Reading a Greasy Groove with Polar Edges: Binder Design Against a DUF4157 Domain

How does a small protein hold a surface that is mostly greasy but dotted with polar groups? The target is a DUF4157 domain-containing protein from Actinophytocola sp. Its site offers the aromatic rings of W15 and W52, the aliphatic side chains of I17, L88 and L110, and, among them, polar H55 and charged R111. A binder has to cover the greasy part without stranding the polar groups.

Everything said here about structure and binding is computed; nothing has been measured at the bench.

The target chain: MANFEYGKAGRPAQWIILDTGAWGRAEVPGNRIWIAPRTPCDKVYSVAVHEWTHHMQGVVYRTWAEVQRELAPYGGPEMVADCGALLLGATWIRYGCPGRYTTDAAAAILRGERP

The starting binder: MLTMLERLRRAVLEIAKRQVAFVKRSGYPVSSAMLREFRVTIVVADSAANPTSYEFAFEDIDDAVRRVARR

A model of the two together, with the target as the first chain:
Amino acid sequence: MANFEYGKAGRPAQWIILDTGAWGRAEVPGNRIWIAPRTPCDKVYSVAVHEWTHHMQGVVYRTWAEVQRELAPYGGPEMVADCGALLLGATWIRYGCPGRYTTDAAAAILRGERP
Amino acid sequence: MLTMLERLRRAVLEIAKRQVAFVKRSGYPVSSAMLREFRVTIVVADSAANPTSYEFAFEDIDDAVRRVARR
């Protein structure tokens, strides 16, 4: 929990309704999260929480390159984000959640910890 | 747009509640930094040249998150 505060103190998440070419996008690291207005209404929650898990990857790690490298053994940042989304109640995922090794990494990320 | 704004507001509220419950269920204290993540602004950007900003005070999210943290 100390690591959660250290990297992101004083900068709450900023959610932006904008079509970036994808239904969702997150700045990693950073505080910006984009959701496209064309996102199907029944998928808004699932897309948003996937991007929230990406945001948490940026809380835990210092650069996108570090996220990619360190999460590769667990299936990569997109599958870890999908597993995190499922842990927080998503009903739809795009990339897949391959198994417990990925879910355990996502759980650590959601706690603000390195897996 | 207004409908998407309300849908996103509700989604962020639910994410906040579930994130806090997840941390608490894992045996970790809910930190002030985590609560601050959910004091948020939603921005509607119609174009990169002329973004329109709608700021929401999420006192209801803050209250809901604190109630989950106390359980």
């Amino acid at each position: 929990m100390a690591n959660f505060e250290y990297g992101k103190a004083g900068r709450p998440a900023q959610w932006i309704i904008l079509d970036t070419g994808a239904w969702g996008r997150a700045e990693v690291p950073g505080n910006r999260i984009w959701i496209a207005p064309r996102t199907p209404c029944d998928k808004v929650y699932s897309v948003a929480v996937h991007e929230w898990t990406h945001h948490m990857q940026g809380v835990v790690y210092r650069t996108w390159a570090e996220v990619q490298r360190e999460l590769a053994p667990y299936g990569g940042p997109e599958m870890v984000a999908d597993c995190g989304a499922l842990l927080l109640g998503a009903t739809w995922i795009r990339y897949g959640c391959p198994g417990r090794y990925t879910t355990d990494a996502a759980a650590a990320i959601l706690r603000g910890e390195r897996p | 747009m207004l409908t998407m704004l309300e849908r996103l507001r509700r989604a962020v509220l639910e994410i906040a509640k579930r994130q806090v419950a997840f941390v608490k269920r894992s045996g970790y204290p809910v930190s002030s930094a985590m609560l601050r993540e959910f004091r948020v602004t939603i921005v509607v950007a119609d174009s990169a040249a002329n973004p329109t900003s709608y700021e929401f005070a999420f006192e209801d999210i803050d209250d809901a998150v604190r109630r989950v943290a106390r359980r």

The binder is a 71-residue minibinder, and three of its parts meet the target. Helix 1 lies over the greasy surface, with I15 among W15, Y45, A48, V49 and W52 of the target. Helix 2 reaches W52 and H55. Strand 1 pairs backbone to backbone with the target strand at W15 and I17. Each round below tests one or two changes against the parent, the best design so far.

1. Problem: The first change is E37Q, in helix 2 of the binder. E37 packs against the target's W52 and hydrogen-bonds to H55. Should E37Q be prioritized when choosing which binders to make? Solution: Yes, prioritize it; predicted binding rises. Q37 keeps both the packing and the hydrogen bond, so the contacts alone don't explain the gain. One inference is that a neutral amide sits beside the W52 ring at less cost than a charged acid. Q37 joins the parent.

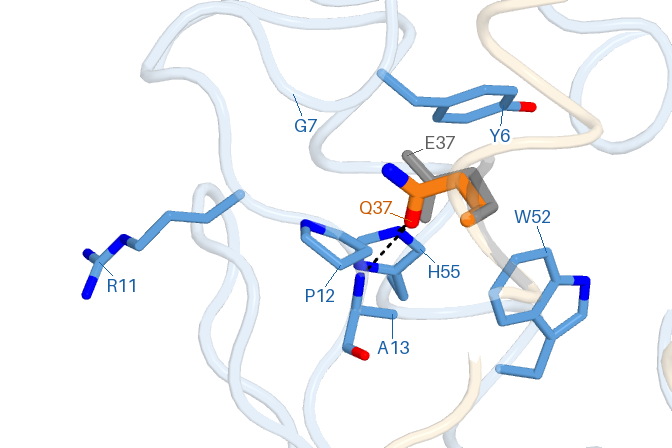
Close-up of E37Q, with the old side chain gray, the new one orange and target residues including W52 and H55 in blue. Dashes in these pictures mark polar contacts in a single prediction; the text follows the consensus of the predictions, so the two can differ.

2. Problem: Two changes come together, M4W at the start of helix 1 and T41Y in strand 1. M4 lies on the target's I17, P37 and V44, while T41 pairs with W15 through its backbone. Does the pair render the binder less effective at binding the target? Solution: Yes, it is predicted to be less effective. W4 actually gains contacts, reaching I35 and A36 and hydrogen-bonding to the backbone of P37 and T39, and Y41 keeps its pairing. Nearby, though, the binder's L8 loses I35 and its I42 loses W15. Perhaps the added bulk disturbs these neighbors, but the round can't say which change is to blame. The parent stays.

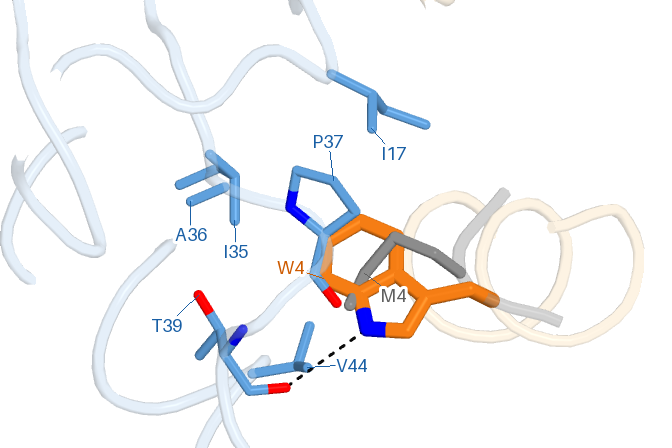
Close-up of M4W on the binder, with target residues I17, I35, A36, P37, T39 and V44.

3. Problem: L5G and I15K both fall in helix 1. L5 packs on the target's I17, and I15 sits among W15, Y45, A48, V49 and W52. Quick sanity check on the pair: gain, loss or wash? Solution: A loss, by prediction. G5 scarcely meets I17, K15 keeps only V49 and W52, and the binder settles in a different position, with Q37 losing both W52 and H55. A likely reason is that greasy contact has been traded for a bare glycine and a charge, though the two effects can't be separated. The parent is unchanged.

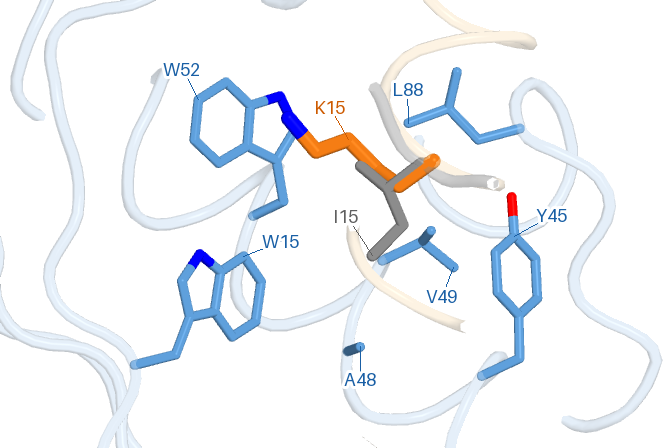
Close-up of I15K on the binder, with target residues W15, Y45, A48, V49, W52 and L88.

4. Problem: Q37Y, in helix 2, is paired with A48G, in a binder loop. Q37 packs on the target's W52 and hydrogen-bonds to H55; the binder's A48 only grazes L18. Are these worth prioritizing for the next batch of binders? Solution: No, deprioritize them; predicted binding falls. Y37 packs on W52, H55 and V59 but no longer hydrogen-bonds to H55, and G48 has no lasting contact. The missing hydrogen bond is a reasonable suspect, yet the glycine came along too, so the blame stays shared. Q37 and A48 remain in the parent.

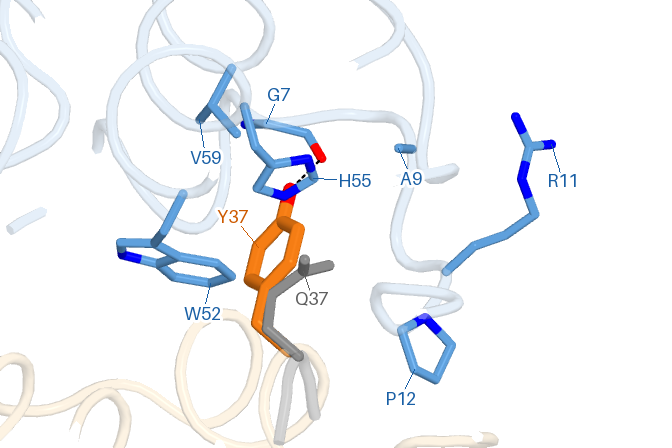
Close-up of Q37Y on the binder, with target residues including R11, W52, H55 and V59.

5. Problem: F38Y adds one hydroxyl to a helix 2 ring that packs on the target's W52. Does this change make the binder less effective? Solution: Yes, less effective, according to the prediction. Y38 still packs on W52, but Q37 beside it loses that tryptophan and turns toward F4. The likely cost is a polar group placed where a purely greasy ring had been. F38 stays in the parent.

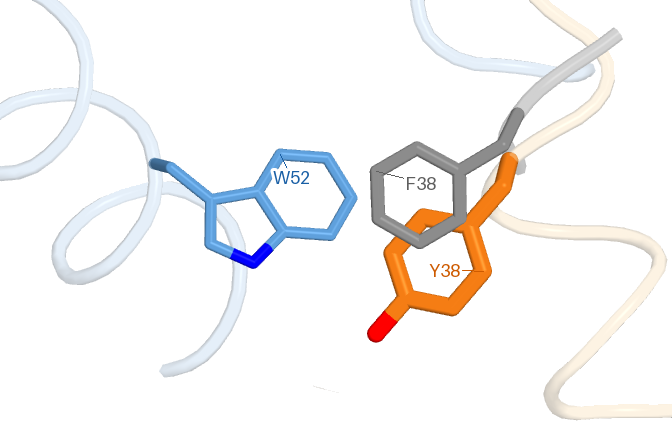
Close-up of F38Y on the binder, with target residue W52.

6. Problem: R18Y swaps a long, charged helix 1 side chain for an aromatic one. R18 lies against the target's L88. Sanity check: gain, loss or wash? Solution: A predicted loss. Y18 still covers L88 and adds G89, but elsewhere the binder's Q19 loses its packing on W52 and I42 its packing on W15. The new contact evidently doesn't make up for this, and the positive charge of R18 may also be missed. The parent keeps R18.

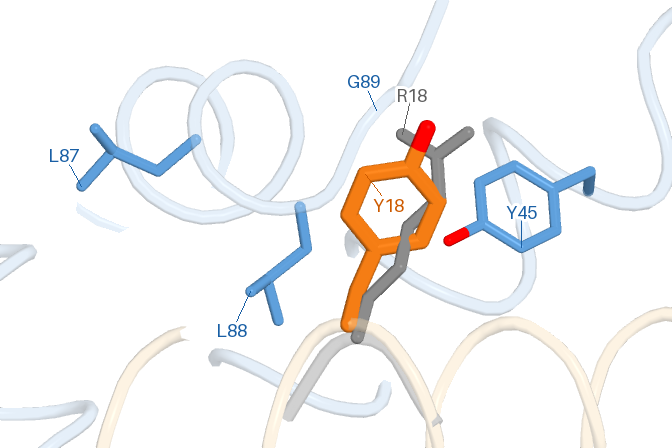
Close-up of R18Y on the binder, with target residues Y45, L87, L88 and G89.

7. Problem: I15L and S26Q arrive together in helix 1. I15 is surrounded by the target's W15, Y45, A48, V49 and W52, while S26 just brushes R111. Should this pair be prioritized? Solution: Yes, prioritize it; binding is expected to rise. L15 keeps all five of its predecessor's contacts. Q26 is long enough to pack on R111 and hydrogen-bond to it. That new bond is the clearest difference and a plausible source of the gain, though the round doesn't isolate it from I15L. Both changes enter the parent.

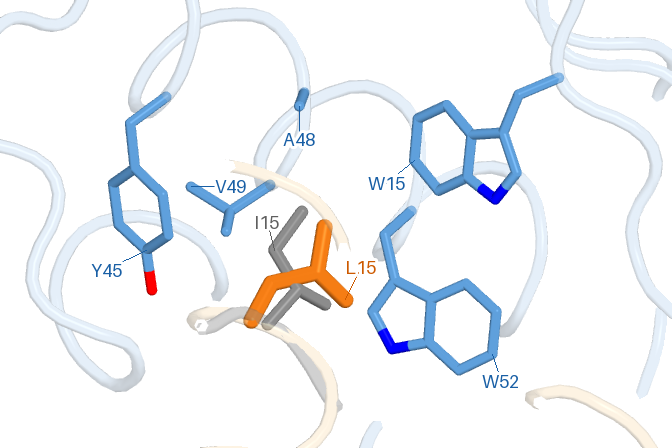
Close-up of I15L on the binder, with target residues W15, Y45, A48, V49 and W52.

8. Problem: V44D puts an acid into strand 1 of the binder, where V44 lightly touches the target's I17. Is the binder less effective for it? Solution: Yes, the prediction is a less effective binder. D44 packs more closely on I17 than V44 did, and neighboring D46 gains a backbone pairing with I17, so contacts alone would suggest the opposite. The likely problem is a charge held against a greasy isoleucine. V44 stays.

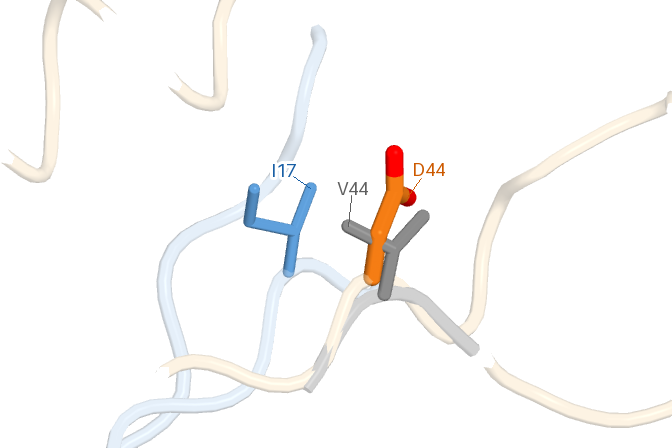
Close-up of V44D on the binder, with target residue I17.

9. Problem: Q26S and S31M are tried at once. Q26, in helix 1, packs on and hydrogen-bonds to the target's R111; S31, in a loop, packs on F4 and hydrogen-bonds to its backbone. Gain, loss or wash? Solution: A loss, and a large one by prediction. S26 still packs on R111 but without the hydrogen bond, and M31 finds no lasting contact at all. Two polar links disappear together, which probably matters, but how much each one contributes is unknown. The parent keeps Q26 and S31.

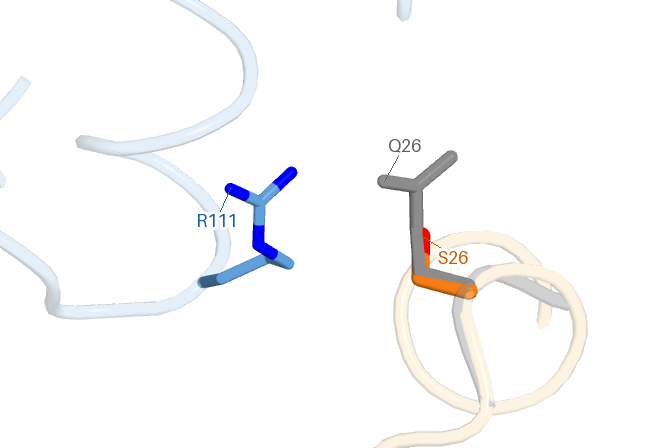
Close-up of Q26S on the binder, with target residue R111.

10. Problem: A45I enlarges a small residue in strand 1. A45 packs on the target's L18 and pairs with I17 through its backbone. Should A45I be prioritized when choosing what to make? Solution: No, deprioritize it; predicted binding falls. I45 keeps both contacts and adds I16, so the contact picture doesn't account for the loss. The extra bulk may simply fit poorly here. A45 is retained.

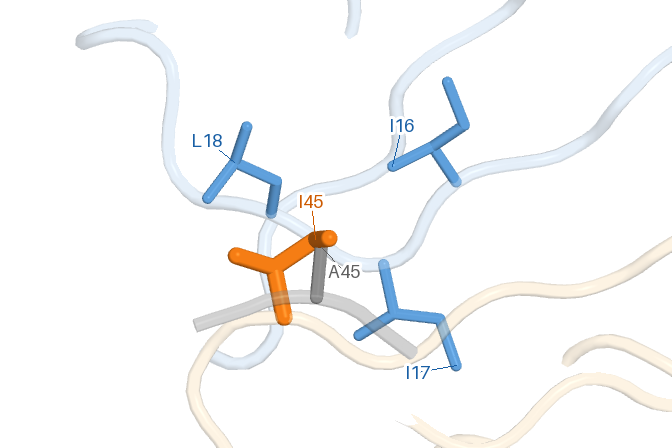
Close-up of A45I on the binder, with target residues I16, I17 and L18.

11. Problem: A21Q in helix 1 comes with A45R in strand 1. A21 has no lasting contact with the target; A45 packs on L18 and pairs with I17. Do these changes weaken the binder? Solution: Yes, they are predicted to make it less effective. R45 meets I16, I17 and L18, and Q21 touches nothing, as A21 did. Again the contacts don't explain the result. Side-chain size at position 45 is one possibility, but A21Q can't be ruled out. The parent carries on unchanged.

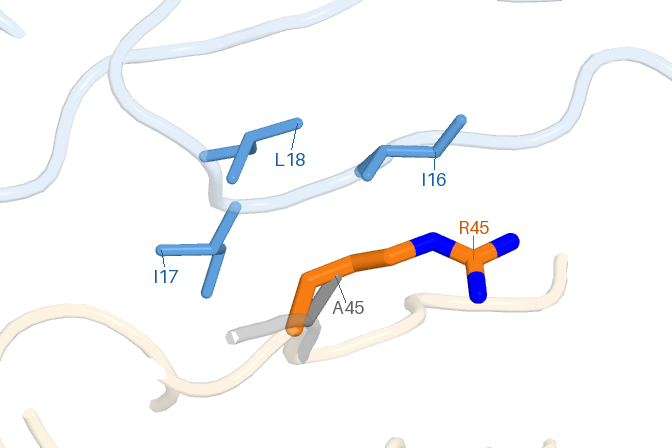
Close-up of A45R on the binder, with target residues I16, I17 and L18.

12. Problem: M34I replaces a long, flexible side chain in helix 2 with a shorter, branched one. M34 packs on the target's F4. A quick check: gain, loss or wash? Solution: The prediction is a loss. I34 no longer has a lasting contact with the target, and Q37 gives up a hydrogen bond to the backbone of R11. Both residues are greasy, so reach is the likelier difference. M34 stays.

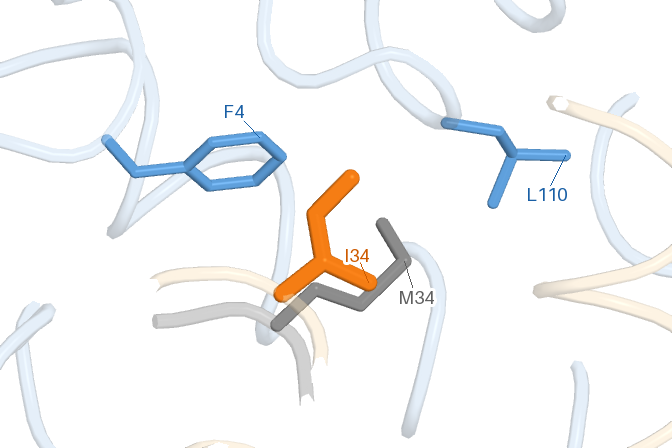
Close-up of M34I on the binder, with target residues F4 and L110.

13. Problem: Y28W, in a loop, and F38W, in helix 2, both bring in tryptophan. Y28 packs on the target's R111 and E113, and F38 on W52. Is the pair worth prioritizing? Solution: No, set it aside; binding is predicted to fall. W28 keeps R111 but loses E113, W38 moves from W52 to F4, and the binder shifts on the surface. R18 also loses its hydrogen bond to the backbone of L88. The larger rings may not fit the existing spaces, but which one drives the shift is unclear. Y28 and F38 remain.

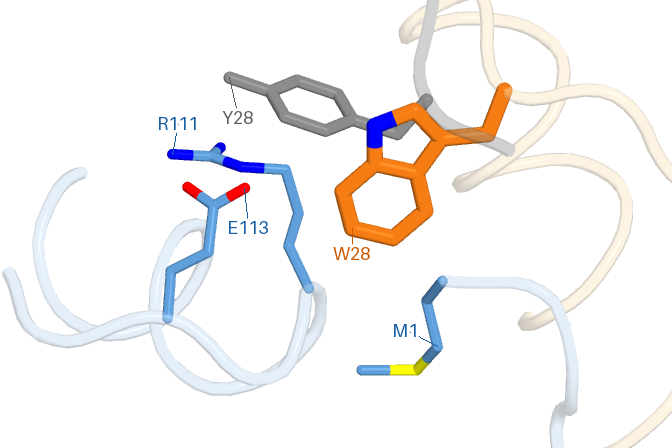
Close-up of Y28W on the binder, with target residues M1, R111 and E113.

14. Problem: V23Q makes a helix 1 residue polar. V23 lightly touches the target's L110 and R111. Does it render the binder less effective? Solution: Yes, less effective, as modelled. Q23 only grazes L110, while F22 loses L87 and R18 loses its hydrogen bond to the backbone of L88. A polar side chain probably suits this greasy stretch less well, though the direct contact was small to begin with. The parent keeps V23.

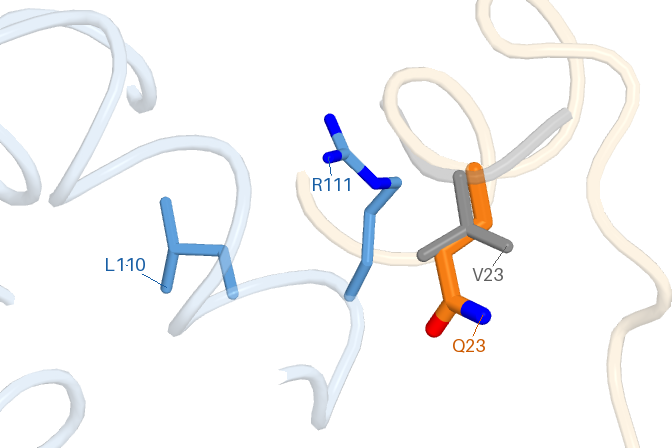
Close-up of V23Q on the binder, with target residues L110 and R111.

15. Problem: F38L keeps position 38 greasy but removes the ring that packs on the target's W52. Gain, loss or wash? Solution: A loss, on the computed ranking. L38 still packs on W52, but Q37 loses both its packing there and its hydrogen bond to the backbone of R11. An aliphatic side chain is probably a poorer partner for tryptophan than an aromatic one. F38 holds its place.

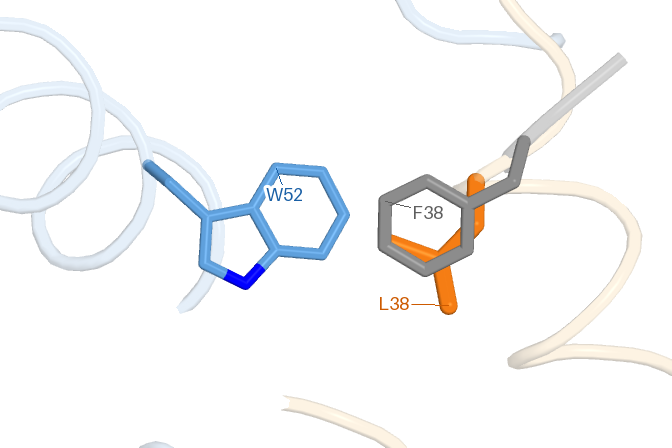
Close-up of F38L on the binder, with target residue W52.

16. Problem: F22D puts a charge at a greasy helix 1 position. F22 packs on the target's L87, L88, A107 and L110. Should it be a priority? Solution: No, deprioritize it; binding is predicted to fall sharply. D22 keeps none of the four contacts. The small, charged side chain most likely leaves that greasy patch uncovered. F22 stays.

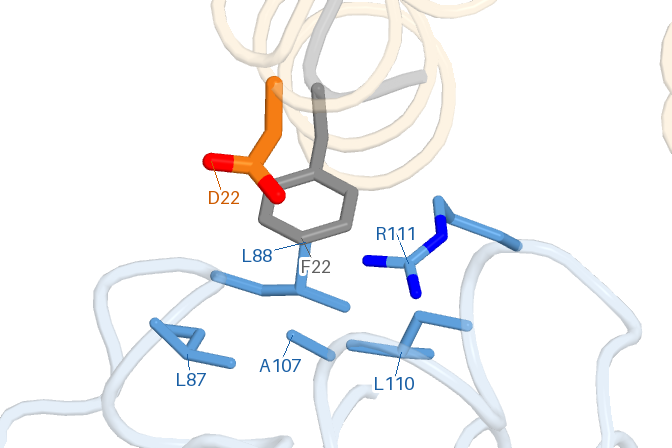
Close-up of F22D on the binder, with target residues L87, L88, A107, L110 and R111.

17. Problem: Q19L trades a polar helix 1 side chain for a greasy one of similar size. Q19 packs on the target's W52, hydrogen-bonds to it, and also hydrogen-bonds to the backbone of L110. Is the binder less effective with leucine? Solution: Yes, far less effective by prediction. L19 packs on W52, L88 and L110, so it has more greasy contact, but leucine's side chain can't hydrogen-bond and both bonds are gone. Their loss is the likely reason. Q19 stays in the parent.

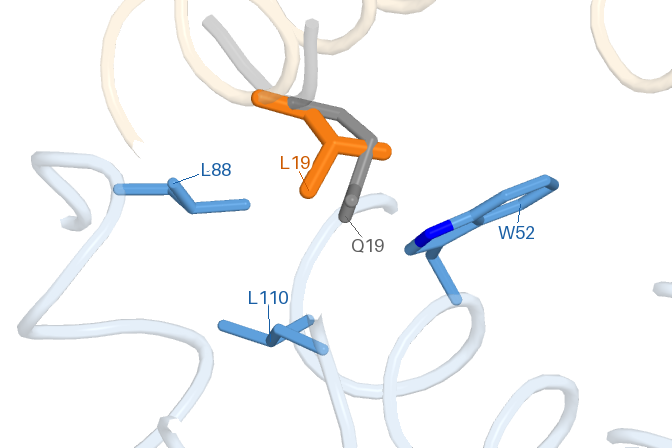
Close-up of Q19L on the binder, with target residues W52, L88 and L110.

The best design overall is therefore the parent that came out of round 7. It differs from the start by E37Q, I15L and S26Q, and it is predicted to bind better than the starting binder.

The final binder: MLTMLERLRRAVLELAKRQVAFVKRQGYPVSSAMLRQFRVTIVVADSAANPTSYEFAFEDIDDAVRRVARR

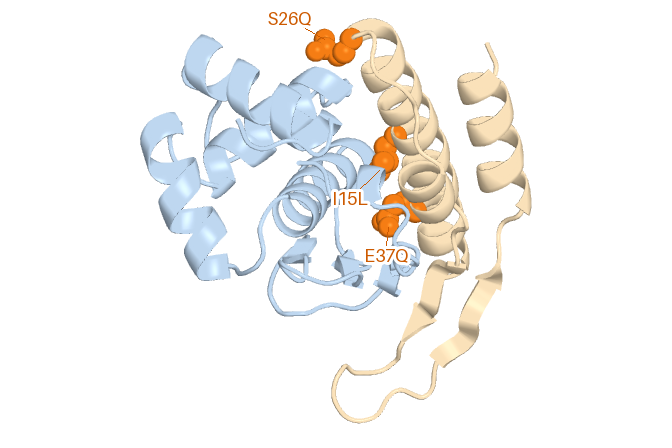
The whole final complex, target pale blue and binder pale orange, with the side chains that differ from the start shown as orange spheres.

What does this target want from a binder? The predictions favor a greasy helix 1 face with polar side chains at chosen points. F22 should stay large and greasy over L87, L88, A107 and L110, since an acid there is predicted to cost a great deal. Position 15 accepts leucine within its ring of five target residues; lysine did poorly, but alongside L5G. Q19 should keep its hydrogen bonds to W52 and the backbone of L110, because greasy contact alone is not predicted to replace them. R18 is favored over tyrosine beside L88, and V23 over glutamine.

Near R111, a side chain that can hydrogen-bond, such as Q26, looks useful, though both rounds that changed position 26 also changed another residue. S31, which hydrogen-bonds to the backbone of F4, carries the same doubt.

In helix 2, the predictions favor neutral Q37 over glutamate beside W52 and H55; tyrosine there was tested only with A48G. Position 38 wants phenylalanine against W52, as tyrosine and leucine each do worse alone, and tryptophan failed in company with Y28W. M34 suits F4 better than isoleucine does.

In strand 1, the advice is to preserve the backbone pairing with W15 and I17, keep position 45 small, and avoid an acid at position 44. The case against bulk at 45 rests mainly on isoleucine, since arginine came with A21Q. More contact is not a reliable guide here: several changes that add contacts are still predicted to weaken binding.